Antibody variants against a 2Fe-2S ferredoxin

The target is a 2Fe-2S ferredoxin from Pseudomonadota: MPKIYVTDWSGDTHEIEGRPGATLMETIRKAGIDDLAAICGGCCSCATCHVYVDEAWLGKLPDREDDEYELLSDSVHYQEQSRLSCQIPLSDALDGLKVTVAPEE

The starting antibody Fv, with heavy (H:) and light (L:) chains each numbered sequentially: VH: QVQLVQSGAEVKKPGASVKVSCKGSGYTFKPFVIHWVRQAPGQRLEWIGEIMFLLPWTKYNQKFKGRVTLTVDISASTAYMELSSLRSEDTAVYYCARMTWRKGKLEDIWGQGTLVTVSS VL: DVVMTQSPLSLPVTPGEPASISCRSSQSLLRRNGKQRLNWYLQKPGQSPQLLIYGASNRASGVPDRFSGSGSGTDFTLKISRVEAEDVGVYYCMQYYQTPYTFGQGTKVEIK

Backbone model:
Amino acid sequence: MPKIYVTDWSGDTHEIEGRPGATLMETIRKAGIDDLAAICGGCCSCATCHVYVDEAWLGKLPDREDDEYELLSDSVHYQEQSRLSCQIPLSDALDGLKVTVAPEE
Amino acid sequence: QVQLVQSGAEVKKPGASVKVSCKGSGYTFKPFVIHWVRQAPGQRLEWIGEIMFLLPWTKYNQKFKGRVTLTVDISASTAYMELSSLRSEDTAVYYCARMTWRKGKLEDIWGQGTLVTVSS
Amino acid sequence: DVVMTQSPLSLPVTPGEPASISCRSSQSLLRRNGKQRLNWYLQKPGQSPQLLIYGASNRASGVPDRFSGSGSGTDFTLKISRVEAEDVGVYYCMQYYQTPYTFGQGTKVEIK
């Protein structure tokens, strides 16, 4: 079970436990971190599951698909570390993953 | 209610530096962005740059690159803008502002402004 | 940089009259998601700017409905249906489509 470290809008970091096959978005929502709205439920049609991935972890994630990049690139809060958490499937290889919930837009 | 309170007016000589503070009051330590904007007498507003409060990443207007530094002190809820190598054309009111989206609505909050006068 | 051009730059009005301010950008401010990255601000005498309209057409909280924004792409308009004495000040459009964010020259609205 990968351990995930999520910094919320208050600056508090939560240690949460993921399940293989779940997405990062689902795991954050299940942990009660309401700052991540995730309105589209993972259909890649909104940016409300936007997180920043710690730089050390970027290379361990699947590449962004075109739809994910297009949604992120329209964000006023876009950074190179931006990902949609609904597009990140969890595995034990991601044990220790660090993310921060991006500002609302 | 959230407010941004800036440090007081400054008078500087050419070549000096100035550091303006912008303290947030009220409550949320959300990952928000502080923008810095200036207004010279009789001129339009001019964006200087931005800093993200919790992940202190910066973006600068290249017009000011090399002369401006944006920082934050998270524990003090304070953002800072430092402008070096001052010139008379840097005389302006300097504002900090926070642009925040909530439930699809944009809210922004501006500090009261800080007059920086650069004269010999 | 995206150039923002306002007209008129000075707009004296009689109380109760309408006012209309134009803002033109040097490139489209329309994002793929349909959002327009254009705001309007009012700077009253001696005050900081305050948000009036965001996303070209949405009134900010607490802004009276006599203020409206319209336009798309590169051409935008702010209208005040009936100017009141409290509406005096300088109106700015601002783009936040790309950095550096840029403002128009300002339109000074004053009661004559």
């Amino acid at each position: 079970m990968p351990k995930i470290y999520v910094t919320d809008w208050s600056g508090d970091t939560h240690e949460i436990e993921g399940r293989p096959g779940a997405t990062l978005m689902e795991t954050i929502r299940k942990a009660g971190i309401d700052d991540l709205a995730a309105i589209c439920g993972g259909c890649c049609s909104c940016a409300t599951c936007h997180v920043y991935v710690d730089e050390a972890w970027l290379g361990k994630l699947p590449d962004r698909e075109d739809d994910e990049y297009e949604l992120l690139s329209d964000s006023v809060h876009y950074q190179e570390q931006s990902r949609l958490s609904c597009q990140i499937p969890l595995s034990d290889a991601l044990d220790g993953l660090k993310v921060t919930v991006a500002p609302e837009e | 209610q959230v407010q941004l309170v800036q440090s007081g007016a400054e008078v500087k000589k050419p070549g000096a530096s100035v550091k303006v503070s912008c303290k947030g009051s009220g409550y949320t330590f959300k990952p928000f962005v502080i923008h810095w904007v200036r207004q010279a007498p009789g001129q339009r507003l001019e964006w200087i740059g931005e800093i993200m409060f919790l992940l202190p990443w910066t973006k600068y207007n290249q017009k000011f690159k090399g002369r401006v530094t944006l920082t934050v002190d998270i524990s003090a809820s304070t953002a800072y803008m430092e402008l070096s190598s001052l010139r008379s054309e840097d005389t302006a009111v300097y504002y900090c502002a926070r642009m925040t989206w909530r439930k699809g609505k944009l809210e922004d909050i501006w500090g009261q402004g800080t007059l920086v006068t650069v004269s010999s | 940089d995206v150039v923002m051009t306002q007209s008129p730059l000075s707009l004296p009005v009689t109380p109760g009259e309408p006012a209309s301010i134009s803002c033109r950008s040097s490139q489209s401010l329309l994002r793929r998601n349909g959002k327009q990255r254009l705001n309007w601000y009012l700077q009253k005498p001696g005050q900081s700017p305050q948000l009036l309209i965001y996303g070209a057409s949405n009134r900010a909280s607490g802004v009276p409905d006599r203020f409206s924004g319209s336009g798309s792409g590169t051409d935008f308009t702010l209208k005040i249906s009936r100017v009141e004495a409290e509406d005096v000040g300088v109106y700015y459009c601002m783009q936040y489509y790309q950095t550096p964010y840029t403002f128009g020259q300002g339109t000074k609205v004053e009661i004559k």

All structures and binding effects described here are computed predictions, not measurements.

What happens with H:W57P, in CDR-H2? Prediction: the variant is less likely to bind than the starting design, by the model. Proline removes a large aromatic surface and constrains the backbone, but neither design is placed on the target reliably enough to say whether that is the cause.

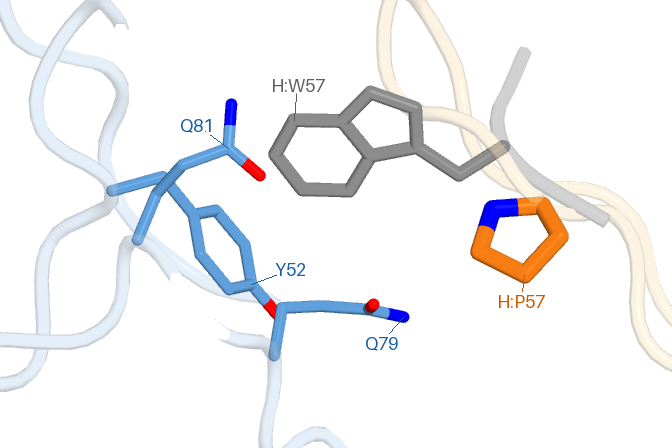
H:W57P near target Y52, Q79 and Q81, with the old side chain in gray, the new one in orange and target residues in blue. Each close-up shows one of several predicted models, with close polar atoms joined by dashes; only those that persist from model to model count as bonds in the text.

How does H:V33T, in CDR-H1, compare with the start? Prediction: the effect is negative. Threonine keeps valine's branched shape and trades a methyl for a hydroxyl. With the binding geometry uncertain, the surroundings of that polar group are unknown.

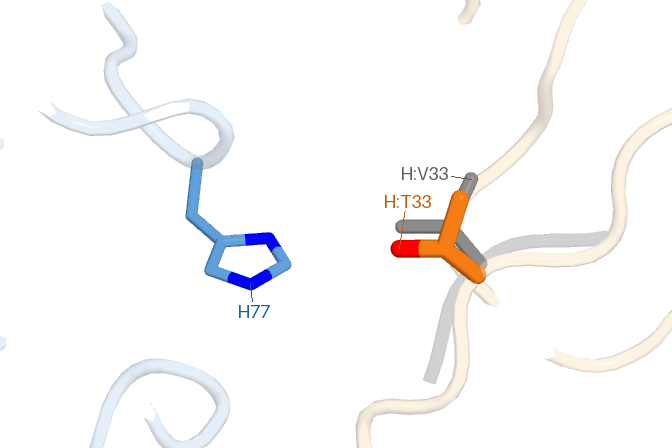
H:V33T with target H77.

What about H:G104K + L:Y101F, in CDR-H3 and CDR-L3? Prediction: computed affinity decreases. One substitution puts a long, charged side chain on a flexible glycine site, and the other removes a hydroxyl. There are no dependable contacts to inspect, and the two effects cannot be separated.

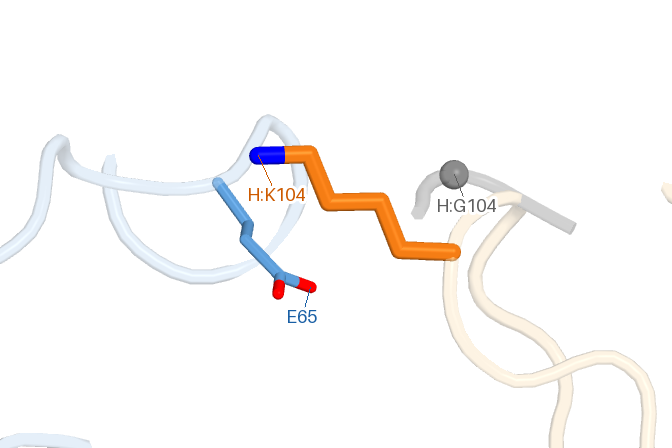
H:G104K with target E65, the old binder superimposed on the new pose.

What does H:M52H + H:L55W do in CDR-H2? Prediction: the pair is expected to weaken binding. Two flexible hydrophobic side chains become rings, one polar and one bulky, but the model again offers no trustworthy arrangement to explain the result.

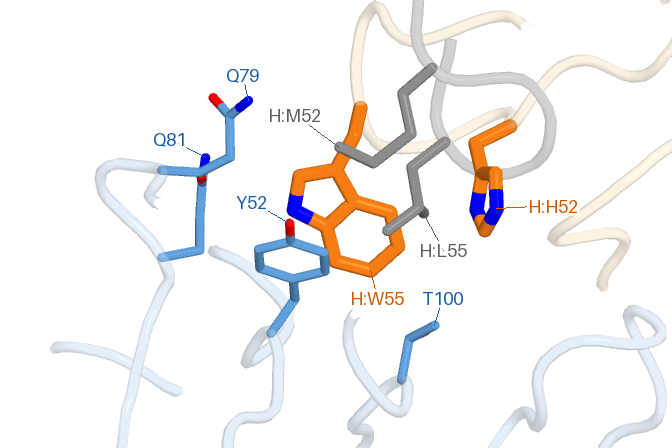
H:M52H + H:L55W among target Y52, Q79, Q81 and T100.

How does H:W101V fare in CDR-H3? Prediction: the model makes this variant less likely to bind. Valine offers much less surface than tryptophan, which may matter, although the complex is too uncertain to show a lost contact.

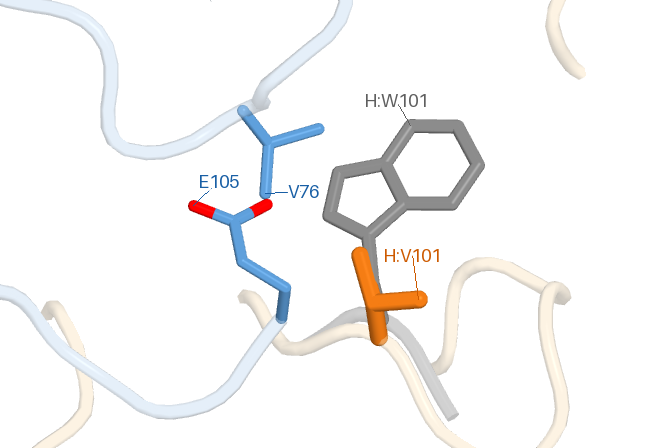
H:W101V with target V76 and E105, the old binder superimposed on the new pose.

What is the effect of L:R32Y, in CDR-L1? Prediction: modelled affinity decreases, and the start remains the running best. The loop gives up a positive charge for an aromatic ring, with the antibody's placement still unresolved.

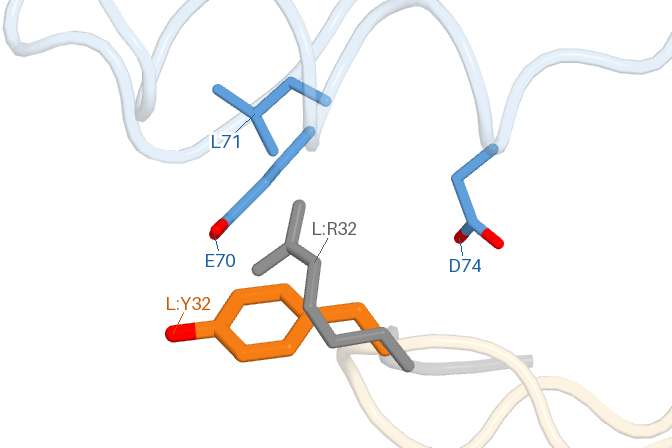
L:R32Y near target E70, L71 and D74.

What follows from H:P31A, in CDR-H1? Prediction: computed affinity increases greatly, and this variant becomes the running best. The antibody now takes up a well-defined position, where H:A31 forms a backbone-to-backbone hydrogen bond with target W9 and rests against target W9 and P103.

Proline has no amide hydrogen to donate, and its ring restricts the shape of a loop. Alanine lifts both limits while staying small, which plausibly lets the two backbones meet.

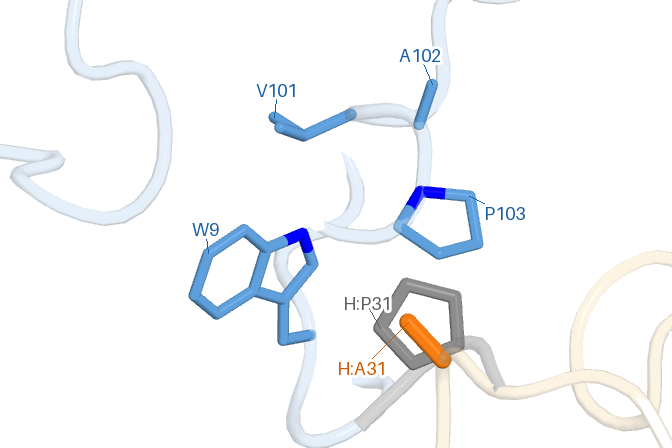
H:P31A with target W9, V101, A102 and P103.

With H:A31 in place, what does the neighboring H:F32Y do? Prediction: expected binding is about the same, so the substitution is not kept. Neither ring makes a persistent contact with the target, which probably leaves the added hydroxyl little to do.

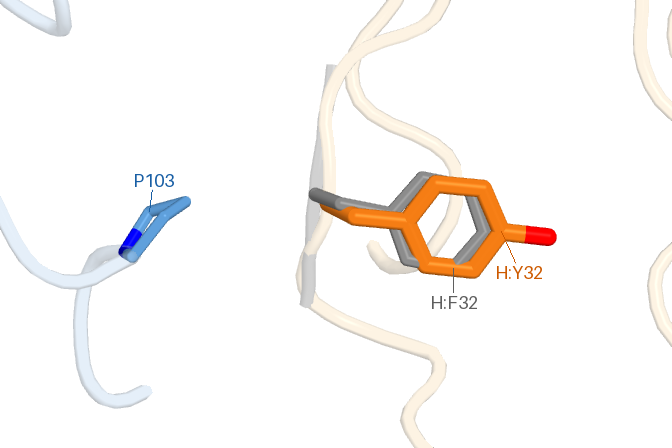
H:F32Y with target P103.

How does L:R37F, in CDR-L1, affect the running best? Prediction: the effect is strongly negative. L:R37 hydrogen-bonds to the backbone of target D74, lies against target V76 and forms a salt bridge with target E105. Phenylalanine could supply packing, but neither the charge nor the hydrogen bond. Those losses may be why the model can no longer place the antibody with confidence.

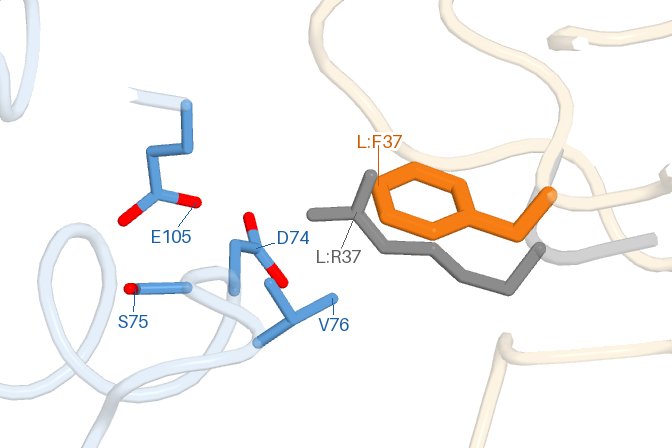
L:R37F with target D74, S75, V76 and E105.

What happens with H:G104R + L:R37I? Prediction: by the model, the variant is far less likely to bind, and its position on the target becomes uncertain. In the running best, the backbone of H:G104 hydrogen-bonds to target E104, an arrangement that arginine could disturb. Isoleucine, meanwhile, cannot reproduce the polar contacts of L:R37 with target D74 and E105. The result fits a need for L:R37, though either substitution could contribute.

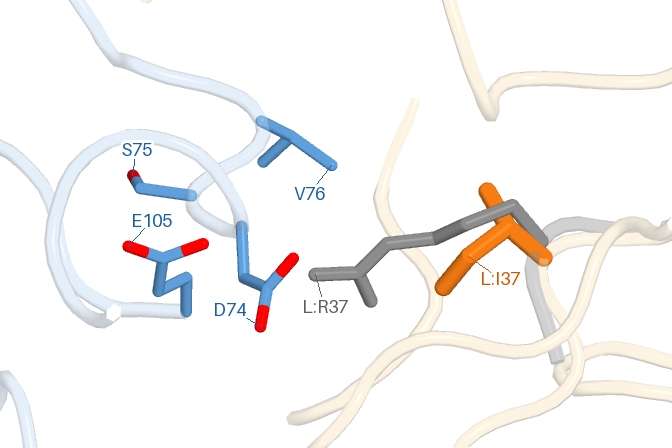
L:R37I with target D74, S75, V76 and E105, the variant superimposed on the earlier design's pose.

What about H:R102T, in CDR-H3? Prediction: modelled affinity decreases sharply. Both arginine and threonine only graze target E104, so the contacts do not explain the drop. Longer-range attraction to the target's acidic end, or an influence on loop shape, is possible but unproven.

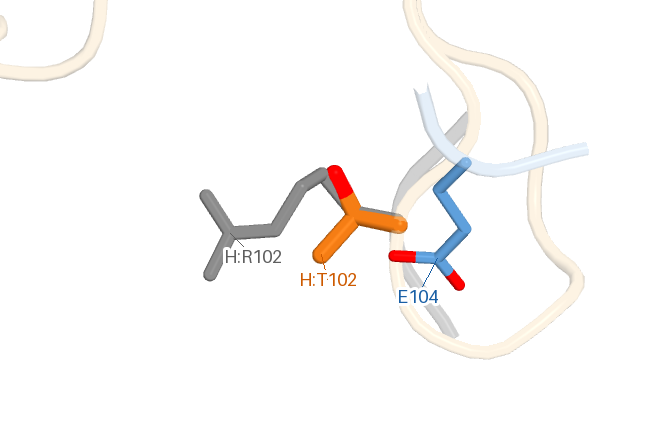
H:R102T with target E104.

How does H:M52F fare in CDR-H2? Prediction: it is expected to strengthen binding, and it joins H:P31A in the running best. Both side chains sit against target Y52 and P103. A flat, rigid phenyl ring may fit those tyrosine and proline rings better than flexible methionine does.

Contacts also shift elsewhere. H:K30 and L:K35 gain hydrogen bonds to the backbones of target S10 and E105, respectively. H:L54 loses its packing with target G11, L:R32 its packing with target E70, and L:R37 its hydrogen bond to target D74. The benefit therefore need not be purely local.

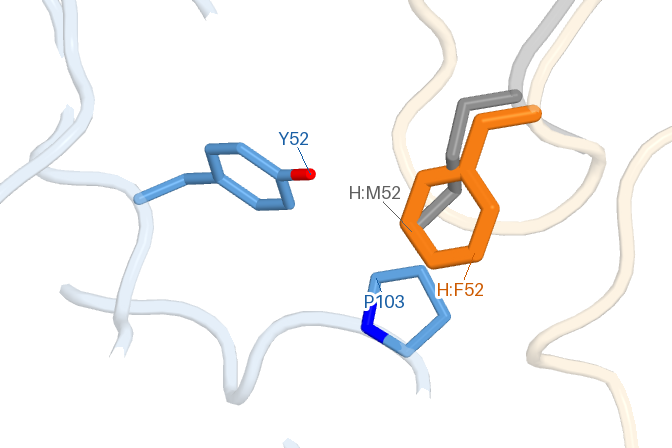
H:M52F with target Y52 and P103.

What does H:W57L do in the same loop? Prediction: computed affinity is essentially unchanged, and the running best stays. H:W57 hydrogen-bonds to target Y52 and touches target Y52, H77 and Q79. Leucine keeps the packing with Y52 and Q79 but gives up the hydrogen bond and H77, which suggests that these are dispensable or compensated.

Farther away, H:L54 regains target G11 and L:R37 regains its bond to target D74, while L:K35 and L:R37 lose their polar links to target E105.

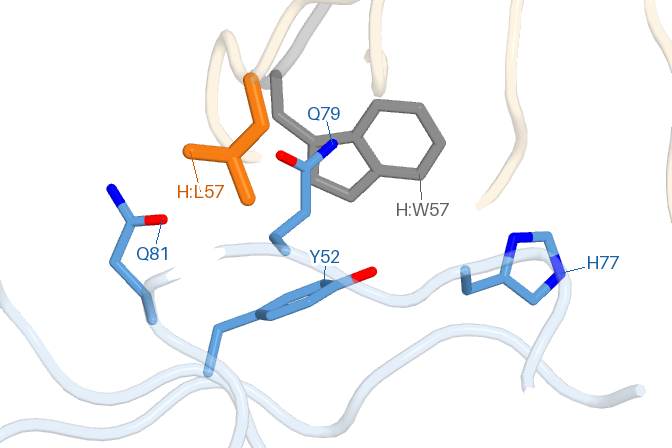
H:W57L with target Y52, H77, Q79 and Q81.

What about the combination H:K30L + H:W57L? Prediction: the effect is positive, and both substitutions enter the running best. In CDR-H1, H:L30 keeps the backbone hydrogen bond with target W9 and the packing against target S10, losing lysine's hydrogen bond to the S10 backbone. H:L57 again lacks tryptophan's hydrogen bond and now lies against target Y52, Q79 and Q81.

Elsewhere, H:K59 gains a hydrogen bond to the backbone of target Y78, and H:L54 and L:R32 pick up packing with target G11 and E70. The links from H:G104, L:K35 and L:R37 to target E104 and E105 drop out. Since H:W57L alone is neutral, H:K30L appears to make the difference, perhaps because leucine is easier to bury than a charged lysine. Whether it would help alongside H:W57 is untested.

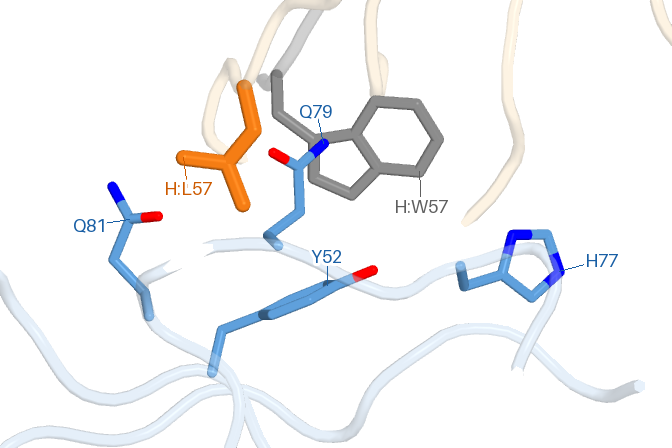
H:W57L, as part of the pair, with target Y52, H77, Q79 and Q81.

What follows from L:Y101G, in CDR-L3? Prediction: the variant is about as likely to bind, by the model, and is not carried forward. Tyrosine only brushes target V76, and glycine has no lasting contact, while the backbone of L:N33 gains a hydrogen bond to target D74. The ring seems to contribute little to this interface.

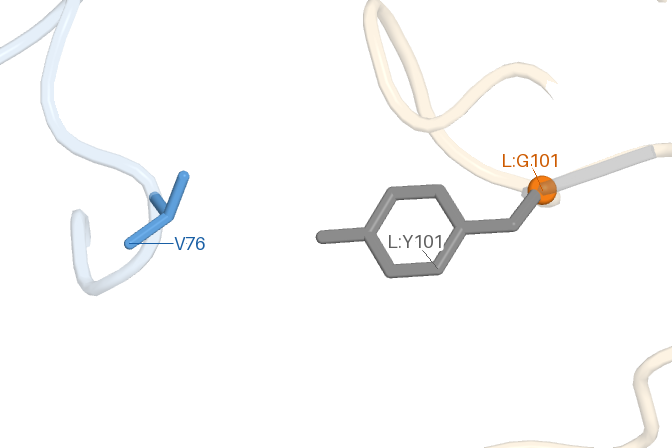
L:Y101G with target V76.

How does H:L30S compare with the running best? Prediction: expected affinity decreases, so leucine stays. Serine preserves the backbone hydrogen bond with target W9 but no longer rests against target S10. Taken with the lysine result, this suggests that the position favors a side chain both large enough to reach S10 and nonpolar.

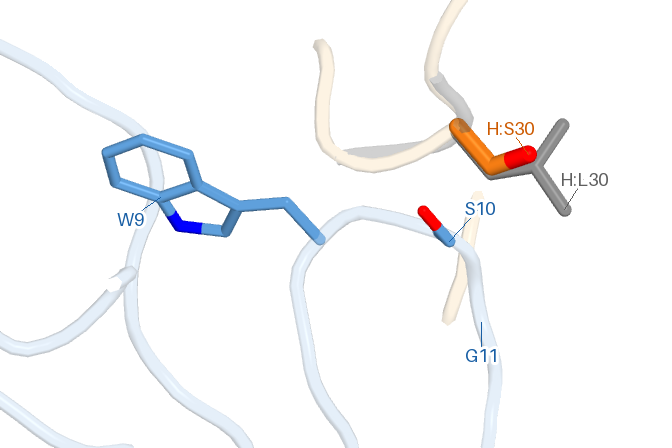
H:L30S with target W9, S10 and G11.

The best design overall carries H:K30L + H:P31A + H:M52F + H:W57L. By the model, it is far more likely to bind than the start, and its interface is predicted with confidence.

Its sequence: VH: QVQLVQSGAEVKKPGASVKVSCKGSGYTFLAFVIHWVRQAPGQRLEWIGEIFFLLPLTKYNQKFKGRVTLTVDISASTAYMELSSLRSEDTAVYYCARMTWRKGKLEDIWGQGTLVTVSS VL: DVVMTQSPLSLPVTPGEPASISCRSSQSLLRRNGKQRLNWYLQKPGQSPQLLIYGASNRASGVPDRFSGSGSGTDFTLKISRVEAEDVGVYYCMQYYQTPYTFGQGTKVEIK

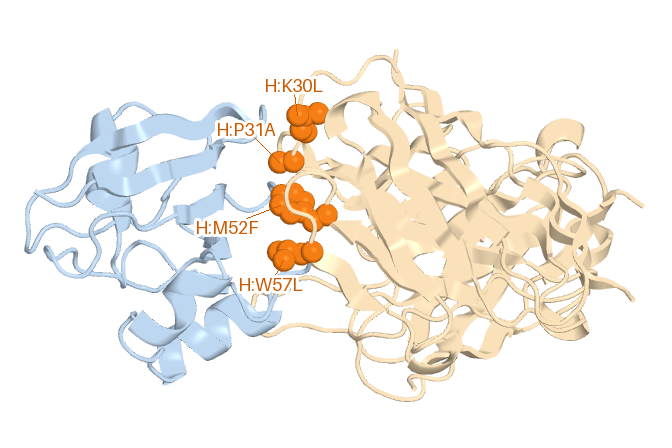
The whole final complex, with the target in pale blue, the binder in pale orange and the side chains that differ from the start as orange spheres.

What does this target want from a binder? The predictions first favor a CDR-H1 whose backbone can pair with target W9. That means alanine over proline at H:31 and leucine over serine or, apparently, lysine at H:30, with H:F29 also lying against W9.

Around target Y52, T100 and P103, they favor a hydrophobic CDR-H2, with phenylalanine at H:52 and leucine at H:55. H:57 accepts leucine or tryptophan, and H:K59 adds a hydrogen bond to the backbone of target Y78. Nearby, the aromatic H:W101 and L:Y96 cover target V76.

Toward the target's acidic residues, they favor keeping arginines. In the final model, L:R31 and L:R32 form salt bridges with target D74 and E70, respectively, and L:R37 hydrogen-bonds to the D74 backbone, although that bond comes and goes among variants. The largest predicted losses come in variants that replace L:R37 with a hydrophobic residue or H:R102 with threonine, even though H:R102 makes little direct contact. With less structural support, the predictions also argue against proline at H:57, threonine at H:33, valine at H:101 and tyrosine at L:32.